Side-chain replacements in a minibinder against a DUF1579 protein

The target was a DUF1579 domain-containing protein from Flavobacteriales.

Target sequence: MKKLFLFLFTAILTVTSSFGNNLSDDFEKLKSLEGKWQGTLERTDGTSDNLVLNYSLTSNGSALLEESDTGGVEMLTIFNYQNEELLSTHYCALQNKPVSVLKSNTNGEYVFITDSERSGLSKDKEAFVTSWKINLIPEDSNKIQYQYTVTGPEGVVFVAKAVLTKA

Starting binder: QSDDEEDEEELARAKKRYHKAVKALFRVPRNASGASGGEADKNMRRYNSLLEEMNELQAQIRELQQ

All structures and binding effects described here were predicted by computation, and none was measured.

1. In this model, Y18H with Q65S appeared to leave the binder no better or worse at binding. H18, in the first helix, still lay against target E126, A127 and P153 but lacked tyrosine's hydrogen bond to the A127 backbone. S65, in the second helix, lost the bond to target D124. The binder shifted, and a new salt bridge from its R30 to target D49 may have compensated. The starting binder remained the parent sequence.

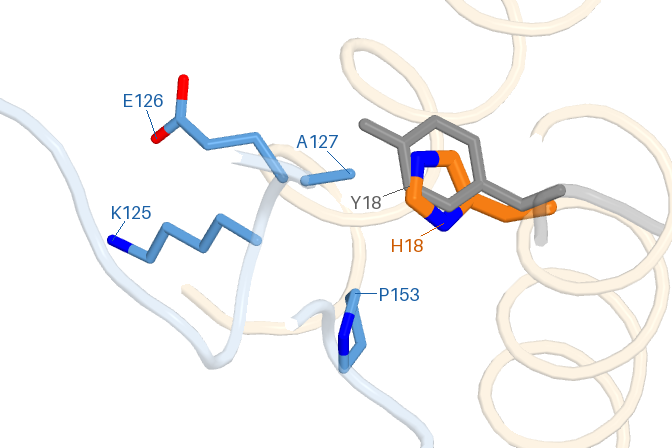
Y18H is shown with the old side chain gray, the new one orange, and target K125, E126, A127 and P153 blue. Here and below, any dashes link polar atoms that lie close in one sampled model; the text goes by what most predictions agree on, which may be fewer bonds.

2. When R27Q and Y47P were made, the binder was predicted to bind worse. In the first helix, Q27 lost arginine's salt bridge to target D49 and hydrogen bond to the S48 backbone. P47 gave up tyrosine's contacts with target A93 and Q95, and proline may also have strained the second helix. Either replacement could have been responsible, and neither was kept.

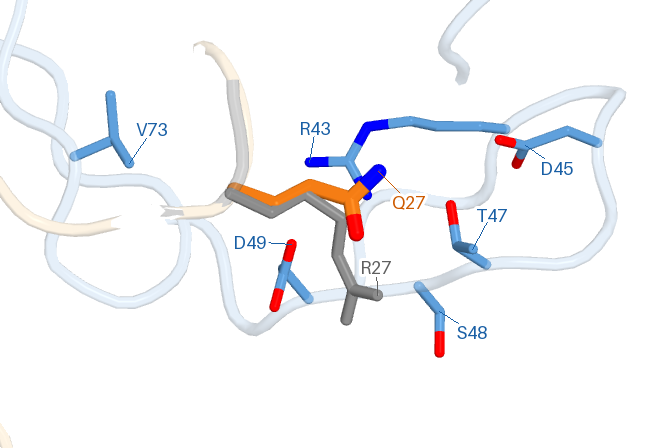
R27Q is shown near target R43, T47, S48 and D49.

3. Once V22A and K23R were introduced, the modelled interaction weakened sharply, and both were dropped. From the first helix, V22 had rested against target L94 and A127, and K23 against target D45 and V157. The mutant could not be placed reliably, so lost hydrophobic packing from the smaller alanine was only one possible explanation.

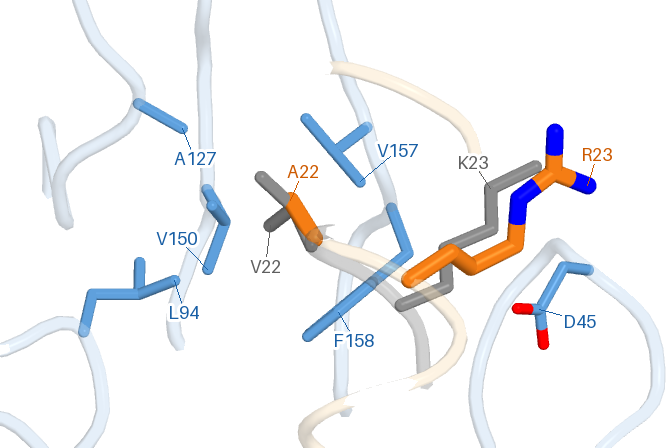
V22A and K23R are shown with target D45, L94, A127 and V157.

4. In the calculations, K15R with Q65A appeared to compromise binding. R15, in the first helix, stayed against target P153 and E154 and gained a hydrogen bond to the D124 backbone, while A65 lost glutamine's bond to that same residue. This exchange did not clearly explain the decline. The parent sequence stood.

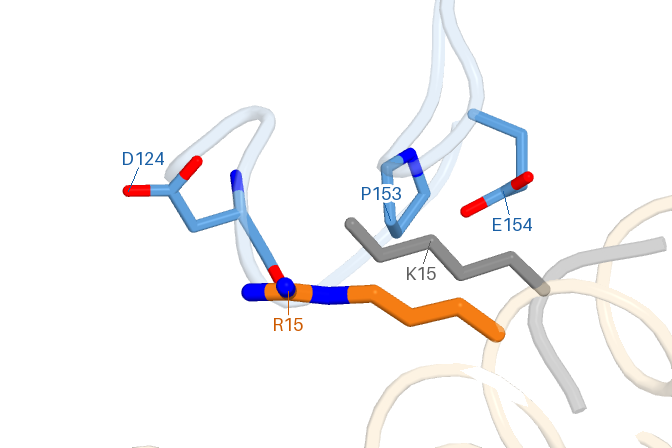
K15R is shown beside target D124, P153 and E154.

5. The mutant carrying K16L and A32M was predicted to bind worse and was set aside. In the first helix, L16 only grazed target E154, where lysine had offered a complementary charge. Binder loop position 32 made no lasting contact in either form. The binder also moved, costing its H19 a hydrogen bond to the E154 backbone, which may have contributed.

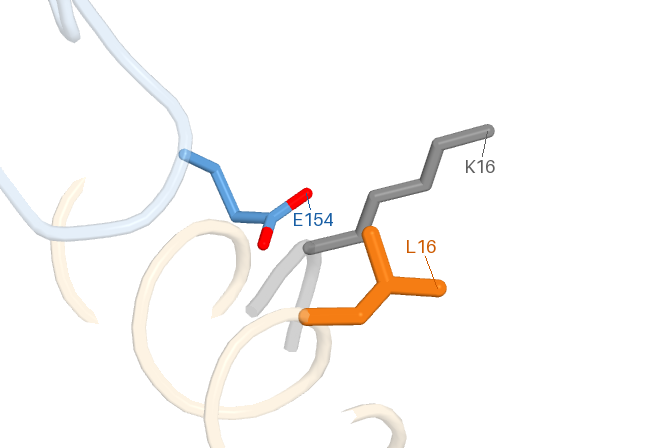
K16L is shown next to target E154.

6. In this model, F26L appeared to leave the binder better at binding. Phenylalanine had reached from the first helix into a hydrophobic patch of target M75, C92, L94, V150 and F158. Leucine touched only L94 and F158, while binder Y47 gained a hydrogen bond to target Q95. Perhaps the smaller hydrophobic side chain let the helices settle more comfortably. This mutant became the parent sequence.

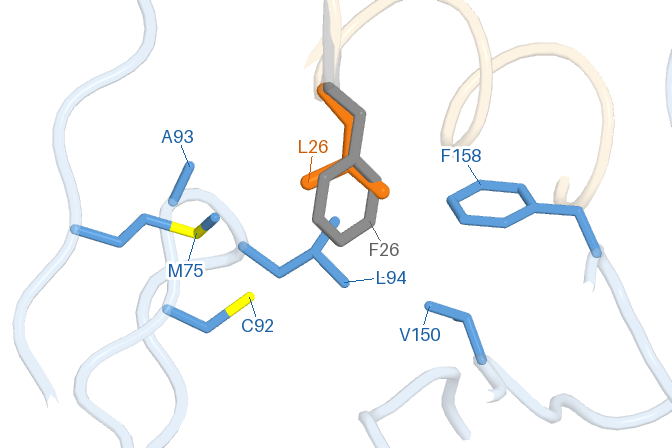
F26L is shown among target M75, C92, L94, V150 and F158.

7. With K15M and Y18K made, the binder was expected to bind far worse, and neither was retained. Binder K15 had touched target P153, while Y18 had lain against E126, A127 and P153 and hydrogen-bonded to the A127 backbone. No dependable arrangement emerged for the mutant. A flexible, charged lysine was plausibly a poor substitute for the ring, though its effect was not isolated.

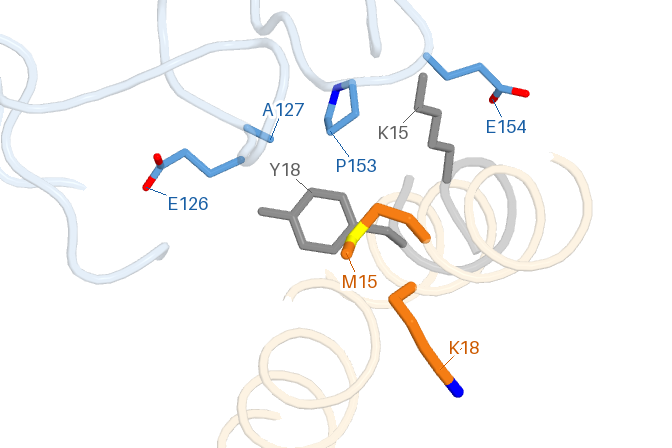
K15M and Y18K are overlaid on the earlier design's pose, near target E126, A127, P153 and E154.

8. Once K16R and H19S were introduced, the computed interaction persisted at about the same strength. Binder R16 still touched target E154. In the first helix, S19 lost histidine's contacts with target G152 and G155, but stayed against V157 and hydrogen-bonded to E154, suggesting that a small polar residue could serve here. The parent sequence was unchanged.

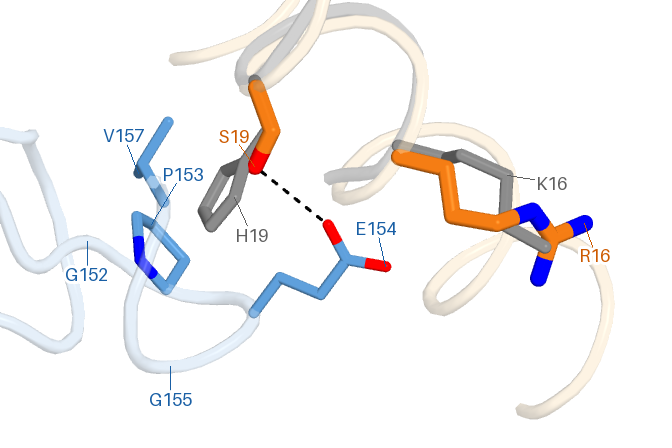
K16R and H19S are shown with target G152, E154, G155 and V157.

9. In the calculations, K15R with Y18K appeared to compromise binding severely, and the pair was discarded. The original residues had met the target loops around A127 and P153, but the mutant's placement was too uncertain to assign contacts. Both mutants containing Y18K had now fared badly, which pointed toward loss of the ring, although binder position 15 changed each time too.

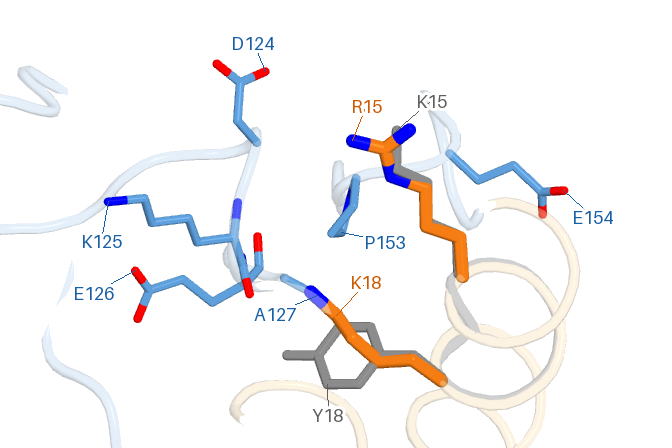
K15R and Y18K are superimposed on the earlier design's pose, beside target D124, E126, A127 and P153.

10. The L51Q mutant was predicted to bind far worse and was not kept. Leucine in the second helix had leaned against target Q95, whereas glutamine found no stable partner. The binder repositioned, and its Y18 lost the bond to the target A127 backbone. A new salt bridge from binder K23 to target D45 did not make up the difference. Nonpolar bulk at position 51 probably helped seat the binder.

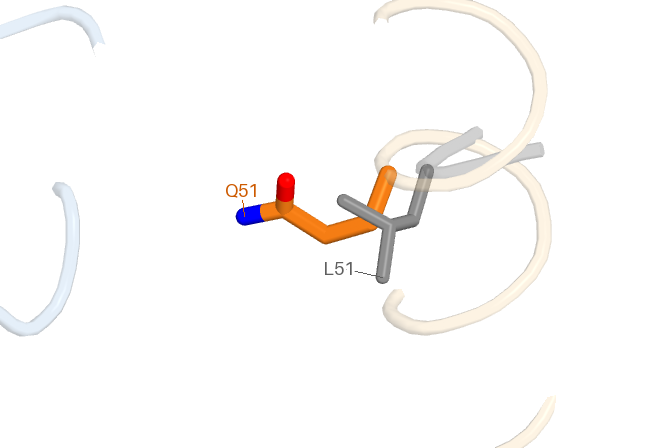
L51Q is shown with the old binder overlaid on the new pose and no target residue near enough to draw.

11. In this model, K16I appeared to leave binding about where it was, and the parent sequence stayed. Isoleucine only brushed target E154, so lysine's contact there seemed dispensable. That also cautioned against blaming the fifth mutant's decline simply on the lost charge.

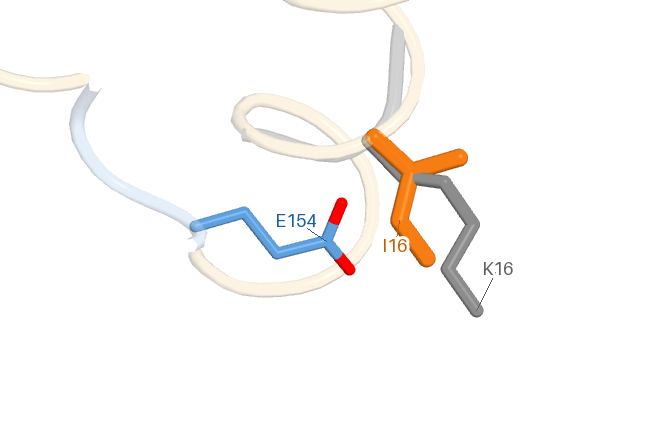
K16I is shown beside target E154.

12. When L25I and P29Y were made, predicted binding became far worse. In the first helix, I25 largely withdrew from target L94, while in the binder's loop Y29 met target V73 instead of G72. Binder H19 also lost its bond to target E154. Isoleucine's branching or the loss of proline's rigidity may have spoiled the fit, despite a new salt bridge from binder R30 to target D49. Both replacements were dropped.

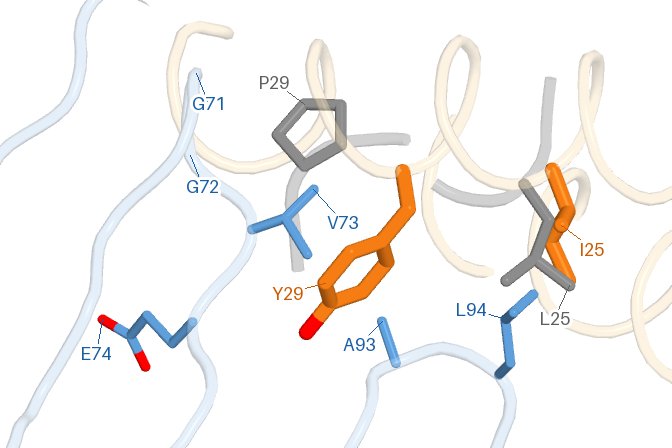
L25I and P29Y are shown with target G72, V73 and L94.

13. Once R27E was introduced, the modelled interaction weakened drastically, and the parent sequence kept its arginine. That side chain had paired with target D49 and bonded to the S48 backbone, despite the target's positive R43 nearby. The mutant gave no trustworthy complex, but glutamate would likely have turned attraction to D49 into repulsion.

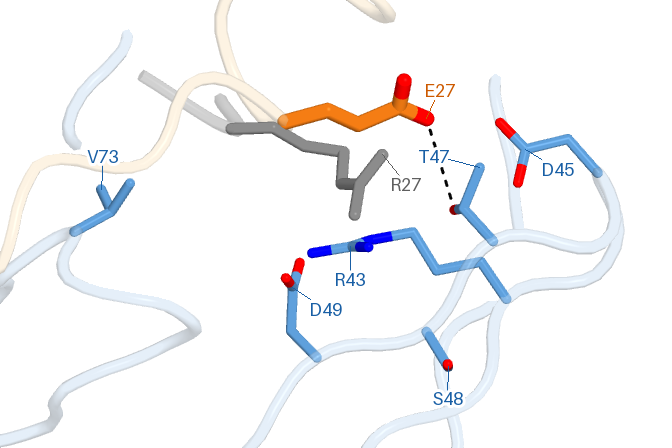
R27E is shown near target R43, D45, S48 and D49.

14. In the calculations, H19S with L51F appeared to boost binding, and both entered the parent sequence. Binder S19 again hydrogen-bonded to target E154 and touched V157, while F51 took over leucine's contact with target Q95. Since H19S had been part of a neutral pair, the broader nonpolar face of F51 was a plausible source of the gain, but neither replacement was tested alone.

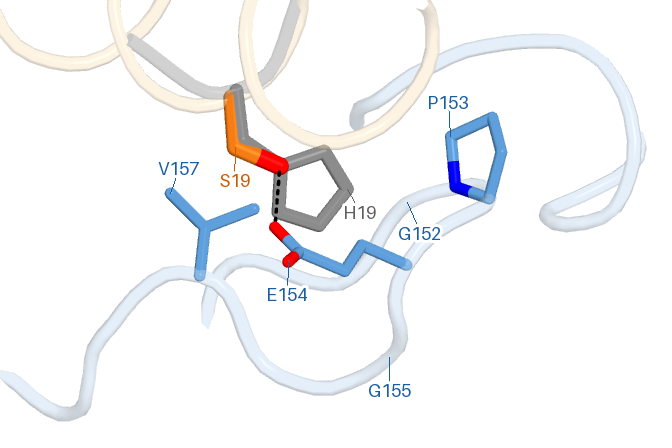
H19S is shown with target G152, E154, G155 and V157.

15. The mutant with K23Q and Y47V was predicted to bind far worse and was rejected. Binder K23 had lain against target D45 and V157, and Y47 had hydrogen-bonded to target Q95 and the A93 backbone. Glutamine removed a positive charge near an acid, and valine's side chain could form no hydrogen bonds. Either might have mattered, but the new contacts could not be reliably modelled.

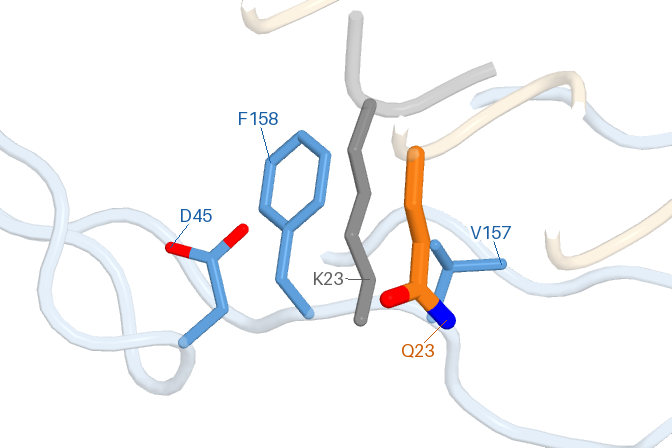
K23Q is shown beside target D45, V157 and F158.

16. In this model, L26A with R27D appeared to leave the binder far worse at binding, with no well-defined position on the target. Alanine was probably too short to replace leucine against target L94 and F158, and aspartate, like glutamate earlier, would have faced the target's negative D49. Neither was carried forward.

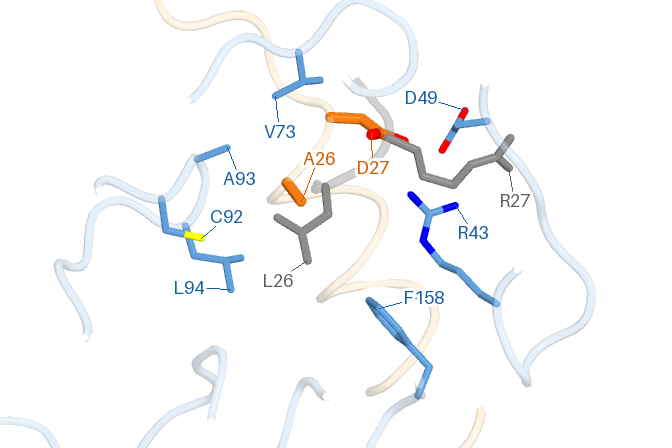
L26A and R27D are shown with target R43, D49, L94 and F158.

The best design was the fourteenth mutant, which carried F26L, H19S and L51F and was predicted to bind far better than the starting binder, with a confidently modelled interface.

Final binder: QSDDEEDEEELARAKKRYSKAVKALLRVPRNASGASGGEADKNMRRYNSLFEEMNELQAQIRELQQ

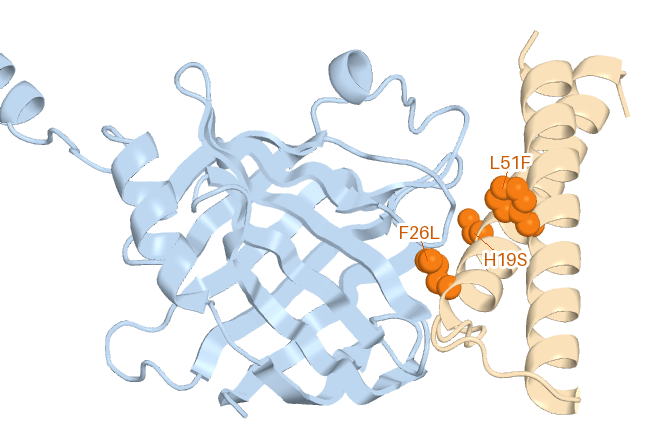
The final complex is shown with the target pale blue, the binder pale orange, and side chains that differ from the start as orange spheres.

Overall, the predictions favored a binder with V22, L25, L26 and M54 gathered around target L94, and leucine rather than phenylalanine at position 26. Around that hydrophobic center, they favored arginine at binder position 27 facing target D49, a large nonpolar residue at 51 against target Q95, and probably a ring at 18 near target A127 and P153. Serine sufficed at binder position 19, and 16 tolerated losing its charge. Binder K23, P29 and Y47 seemed worth preserving, although, like V22 and L25, they were changed only in pairs. The clearest things to avoid were an acid at 27 and glutamine at 51, followed, on paired evidence, by lysine at 18 and alanine at 22 or 26.